# Nanobody mutations against an archaeal transposase domain

The target is the transposase IS111A/IS1328/IS1533 N-terminal domain-containing protein from a Nitrososphaeria archaeon.

Target sequence, possibly a single domain: MSGVYYVDTAISVDGKKRGKNKAHTVFDGEKPFKVRKLTELEDASEIYIDSLFLELYDEVLESLRKGVKVYLLKNKRLVKKLREENGLRKSDEVDAKLLSVIPKNHFK

Starting nanobody, numbered sequentially along the chain: QVQLQESGGGLVQPGGSLRLSCAASGTSIRINILGWYRQAPGKERELVASIFSSGRTFYAESVEGRFTISRDNVKNTLYLQMNSLKPEDTAMYYCRDLNYLSWGQGTQVTVSS

Structure prediction before any mutation:
């Protein structure tokens, strides 16, 4: 689906750029990939995220100013519960894909 | 190779019912995450319902209470029972196996008086 992204968000410590760093894992409906900031999703119309942290506020606000709809999962524990119930291993790619099978009304 | 083939679409009047089927081959659907999606003309494809290997299900708010997703592991087939159909449900309906990221070719549902 064009412009719709599902993101397992990552925290960037101190905003420092060195080392390995935490990059968001994105699922676009077909394949996973990484971005360092949500604003790198230049064609986005809707972004679904699993968590919102203080470090993400600027990225989210910038996306909103560009007209992107950003939706936050209401129950942060749901992705872990689905993984455990279904025998899935912990991975950022699995977590991003799971957001794509949770309907919009579970996001705010 | 995983293949999914939808069937059961058609033309119905508002308030009617249809049952969509998605026959799977190349995988057993028992342990997979499966979903029904739909796409109306001029709109993006949207999730309608999903079912997990545990039996847990989710429904889009617009269809909750009217649609039921289920599967038959013996026939290796996913179903969508659609009741109380509305013109807004008119769309091409697709099944998907999220484990393989596979799509079916779709089946048209048209709800019109």

All structures and binding effects here come from computation rather than measurement.

## N to R at position 32, L to I at position 98

Computed for this pair: about the same binding as the starting design, which remains the running best. Position 32, in CDR1, makes no lasting target contact with either side chain. In CDR3, leucine 98 rests against target K97 and V101, while isoleucine keeps only K97.

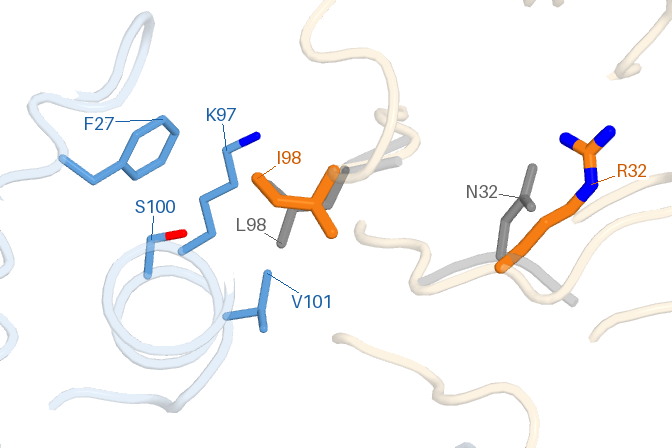
The mutations at 32 and 98 near target K97 and V101, with old side chains gray, new ones orange and target residues blue. These views use one predicted model apiece and draw its polar contacts as dashes; the text counts only contacts that most of the models share.

## F to E at position 52, R to N at position 56, Y to I at position 59

It would seem that these CDR2 mutations leave affinity far lower, with no reliable binding pose. Binder F52 had packed against target L82, N86, L98 and V101, and R56 had formed a salt bridge with target E85. Putting a charge on that largely hydrophobic patch and removing the bridge could both be costly. Binder Y59 had only grazed the target.

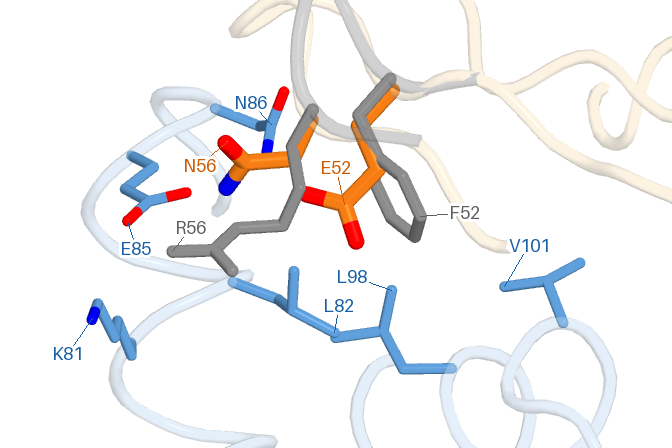
The mutations at 52 and 56, overlaid on the earlier pose, with target L82, E85 and V101.

## R to N at position 96, L to G at position 101

Where these CDR3 mutations are made, predicted affinity climbs, giving a new running best. Binder R96 gives up a salt bridge to target E30 and a hydrogen bond to G29, and binder L101 its packing on target F27. The framework gains, however: Y37 hydrogen-bonds to the backbone of target S100, and E44 meets target V4 and S45. Smaller side chains may let the nanobody settle differently.

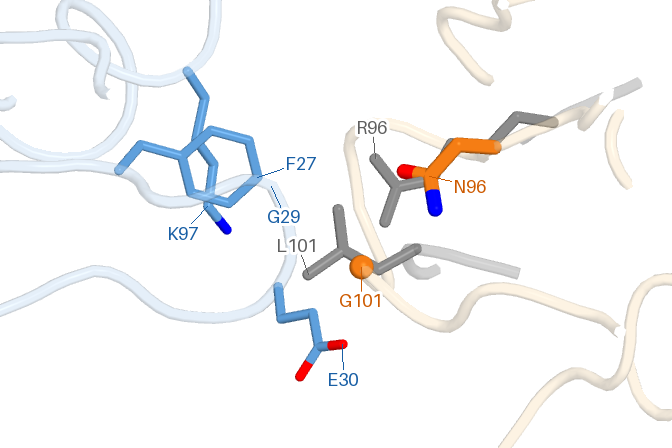
The mutations at 96 and 101 with target F27, G29 and E30.

## S to D at position 54, R to Y at position 56, G to D at position 101

Computed for this trio: much weaker binding, with no dependable pose. Binder S54 had lain against target E85 and hydrogen-bonded to N86, and G101 had been near target E30. Each aspartate would therefore approach a glutamate, while tyrosine removes the positive partner of E85. Repulsion is a plausible cause.

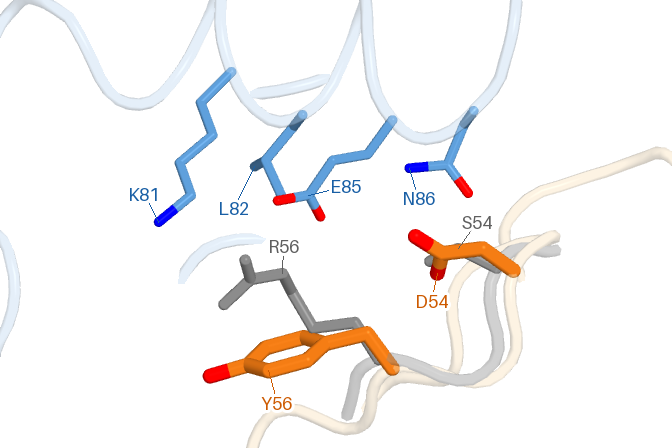
The mutations at 54 and 56, overlaid on the earlier pose, with target E85 and N86.

## R to G at position 56, Y to M at position 59, N to D at position 96, Y to F at position 100

This set appears to leave affinity far lower, and no convincing pose emerges. Binder positions 59, 96 and 100 had only brushed the target, so the lost bridge from R56 to target E85 is the main suspect, though it is not tested alone.

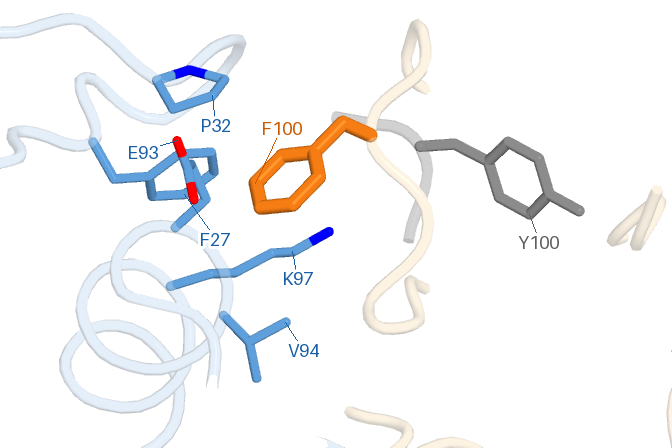
Y to F at position 100 with target F27, V94 and K97.

## L to I at position 98

With this mutation alone, modelled affinity rises, and the design becomes the running best. Both side chains lie against target K97, but binder N96 now hydrogen-bonds to the backbone of target G29. Branched isoleucine may subtly reshape CDR3. The same mutation brought no gain when paired with R32 in the starting design, so context seems to matter.

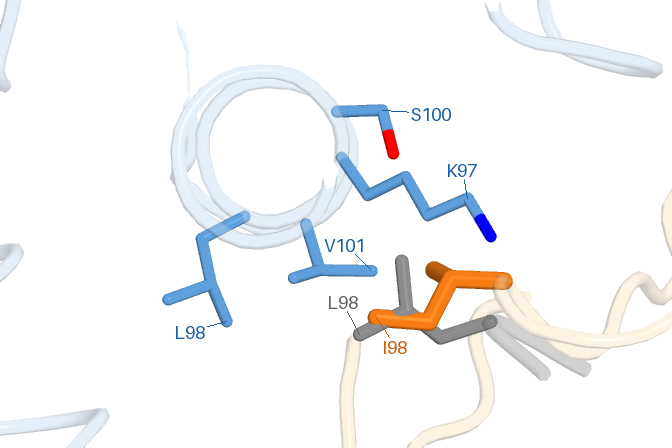
L to I at position 98 with target K97 and V101.

## S to Q at position 53, S to R at position 54, Y to M at position 59, G to H at position 101

Computed for this combination: weaker binding. Binder Q53 keeps its backbone hydrogen bond to target N86, but the other bonds from serines 53 and 54 disappear. M59 stays peripheral. Binder H101 presses on target E30, while N96 and W103 lose their hold on target G29, perhaps through crowding.

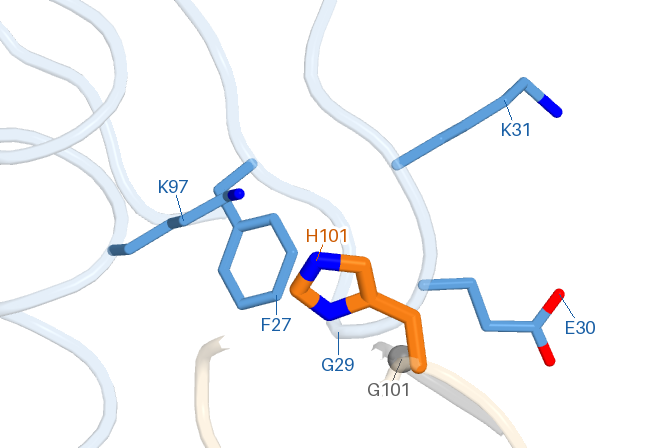
G to H at position 101 with target G29 and E30.

## S to L at position 53, G to A at position 101

It would seem that this pair leaves affinity lower. Leucine packs on target N86 but cannot supply serine's side-chain hydrogen bond. Alanine meets target E30, and although binder I98 gains target L98, binder N96 and W103 again lose contacts around target G29. Even a methyl group at 101 may disturb this corner.

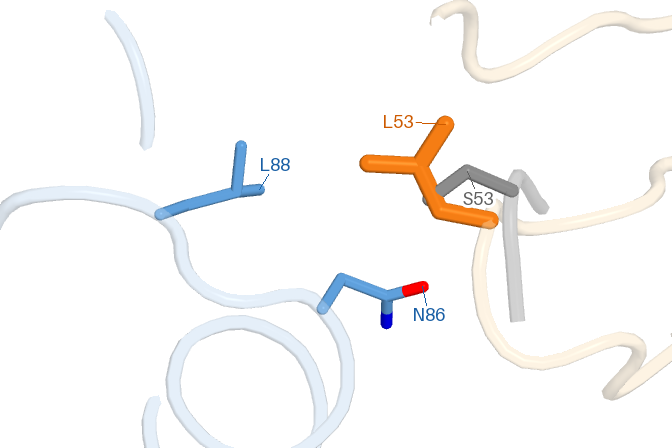
S to L at position 53 with target N86 and L88.

## I to V at position 33, F to M at position 52, S to D at position 54, G to T at position 101

Where these mutations are made, expected affinity drops sharply. Binder V33 and M52 preserve their predecessors' packing, but D54 puts a negative charge beside target E85, a likely penalty. T101 makes no stable contact, binder F58 loses target L78, and binder N96 loses its bond to target G29.

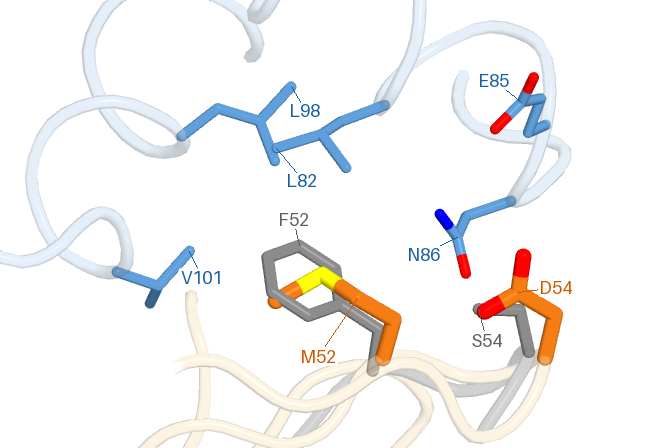
The mutations at 52 and 54 with target L82, E85 and N86.

## S to D at position 54, F to N at position 58, N to R at position 96, G to F at position 101

Computed for these mutations: far weaker binding, without a credible pose. Binder F58, in CDR2, had covered target L78, L82, P103 and H106, a surface poorly suited to small, polar asparagine. The acid at 54 and added CDR3 bulk could also contribute.

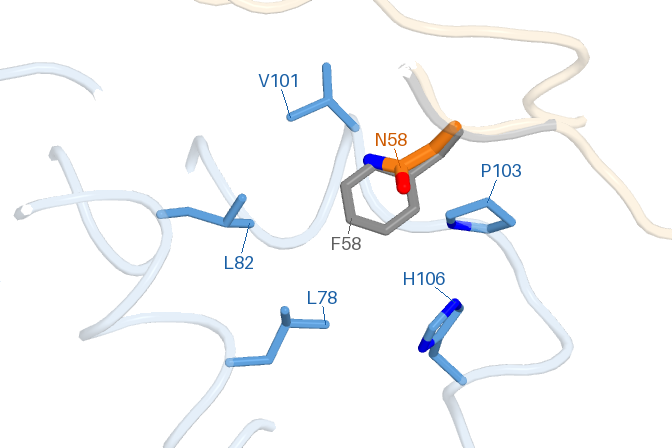
F to N at position 58, overlaid on the earlier pose, with target L78, L82, P103 and H106.

## F to M at position 58, N to Q at position 99, Y to S at position 100

These mutations appear to leave affinity higher, and they enter the running best. Methionine stays against target P103 and H106 while releasing L78 and L82, so an aromatic ring seems dispensable here. Binder Q99 adds a backbone hydrogen bond to target K97, and S100 just reaches target E30. The new bond may help, but no mutation is isolated.

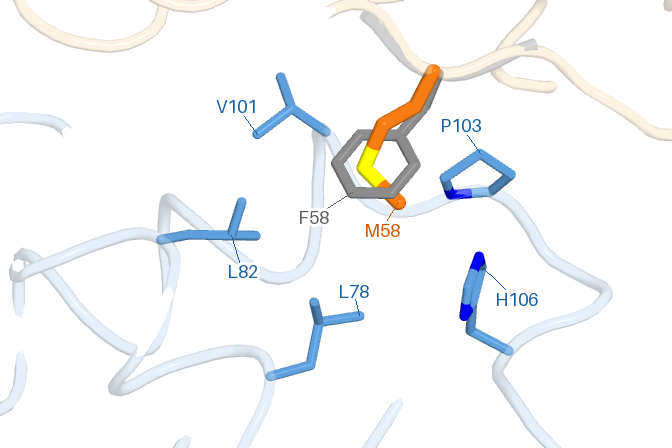
F to M at position 58 with target L82, P103 and H106.

## I to V at position 29, N to R at position 32, S to R at position 53, N to S at position 96

With this set, predicted affinity climbs, and all are carried forward. Binder positions 29 and 32 stay off the target, and S96 loses the hydrogen bond to target G29. Binder R53 keeps its backbone bond to target N86, packs against that residue and also bonds to its backbone. Arginine's reach and hydrogen-bond donors offer the likeliest explanation.

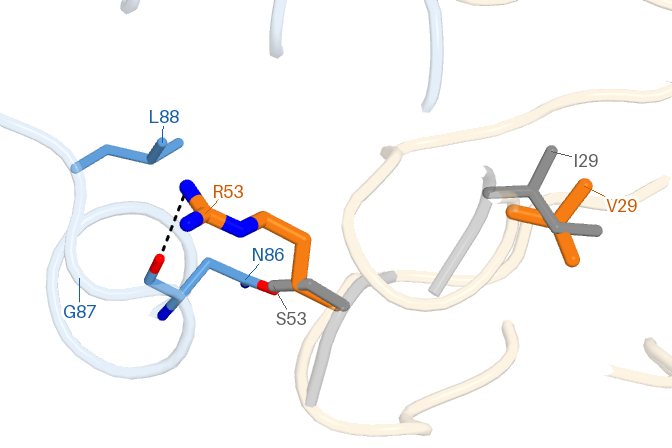
The mutations at 29 and 53 with target N86, G87 and L88.

## R to S at position 53, R to N at position 56, M to N at position 58, G to L at position 101

Computed for this group: much weaker binding, and no trustworthy pose. Binder S53 and L101 were tolerated in the starting design. Suspicion therefore falls more on the asparagines, which replace side chains that had held target L82, E85, P103 and H106.

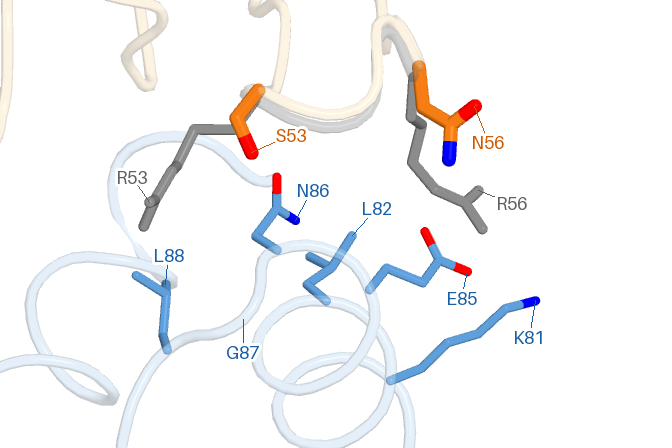
The mutations at 53 and 56, overlaid on the earlier pose, with target L82, E85 and N86.

## I to F at position 33, F to Q at position 52, R to Y at position 53, S to Y at position 100

It would seem that these mutations leave affinity far lower. Binder F33 and Q52 both lose target V101, although glutamine hydrogen-bonds to target N86. Y53 lacks arginine's bond to that residue's backbone, Y100 makes no lasting contact, and binder Q99 releases target K97. Uncovering hydrophobic V101 probably outweighs the new polar contact.

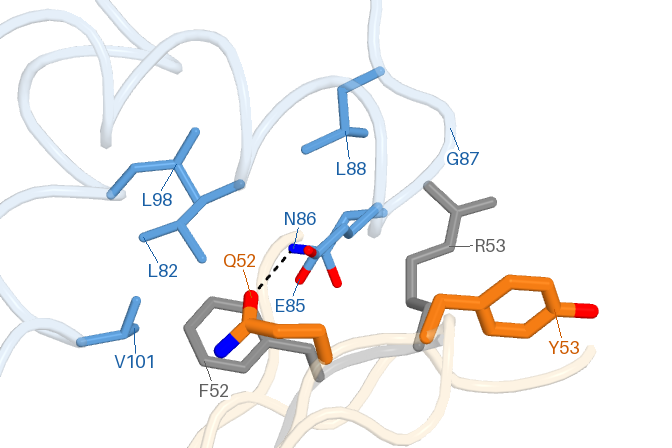
The mutations at 52 and 53 with target L82, N86 and V101.

## I to K at position 33, Y to H at position 59

Where this pair is introduced, modelled affinity falls steeply and no reliable pose remains. Binder Y59 had only skimmed target P103 and N105, whereas I33 had packed on target V101. Placing lysine's charge against that nonpolar surface is the more probable cause.

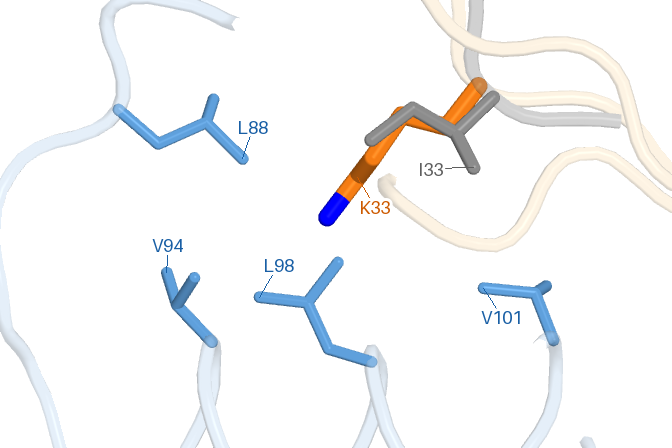
I to K at position 33 with target L98 and V101.

## F to V at position 52, R to T at position 53, R to P at position 56, S to M at position 96

Computed for this design: far weaker binding, with no convincing pose. Valine is probably too short to span target L82 and V101, threonine lacks arginine's reach around target N86, and proline cannot pair with target E85. Binder position 96 had been only lightly engaged.

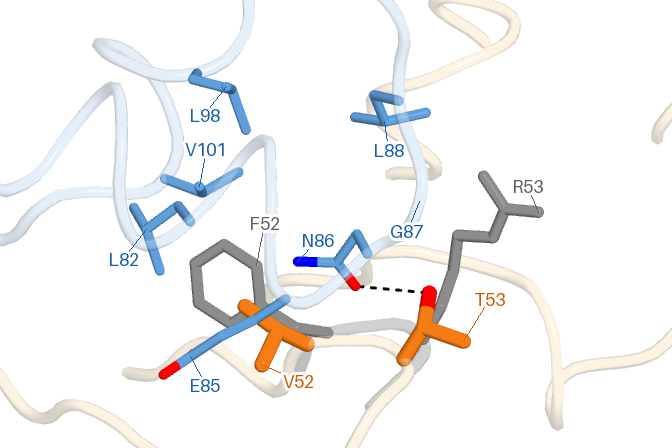
The mutations at 52 and 53, overlaid on the earlier pose, with target L82, N86 and V101.

## The overall best design

The best design is the one that introduces V29, R32, R53 and S96, inheriting M58, I98, Q99, S100 and G101. It is predicted to bind far better than the start.

Final sequence: QVQLQESGGGLVQPGGSLRLSCAASGTSVRIRILGWYRQAPGKERELVASIFRSGRTMYAESVEGRFTISRDNVKNTLYLQMNSLKPEDTAMYYCSDIQSGSWGQGTQVTVSS

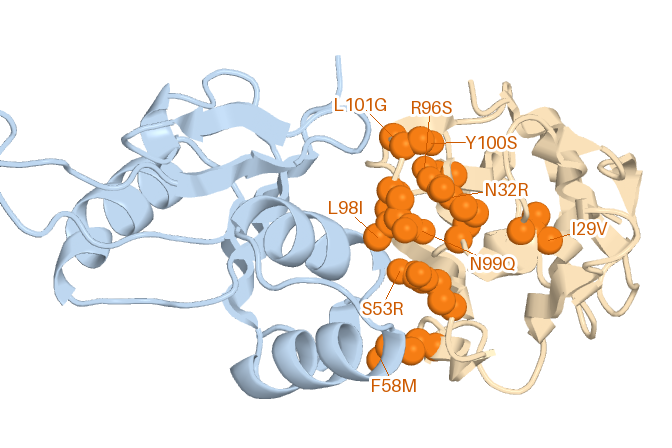
The final complex, with the target pale blue, the binder pale orange and side chains that differ from the start as orange spheres.

## What this target wants from a binder

The predictions favor hydrophobic cover for the target's helical surface around L82 and V101 and for neighboring P103, supplied by binder I33, L47, F52 and M58. At the polar edge, they favor R53 and a small, neutral S54 against target N86, with R56 pairing with target E85. Every design that replaces R56 fares far worse, though always with other mutations present.

In CDR3, they favor I98 and Q99 beside target K97, a small polar residue at 96 and glycine at 101. This arrangement accompanies framework contacts from Y37, E44 and W103.

They argue against acids near target E85 or E30, charged or polar replacements at binder positions 33, 52 and 58, and added bulk at 101. Most of these preferences are inferred from combined mutations, and only isoleucine at 98 has a predicted benefit shown on its own.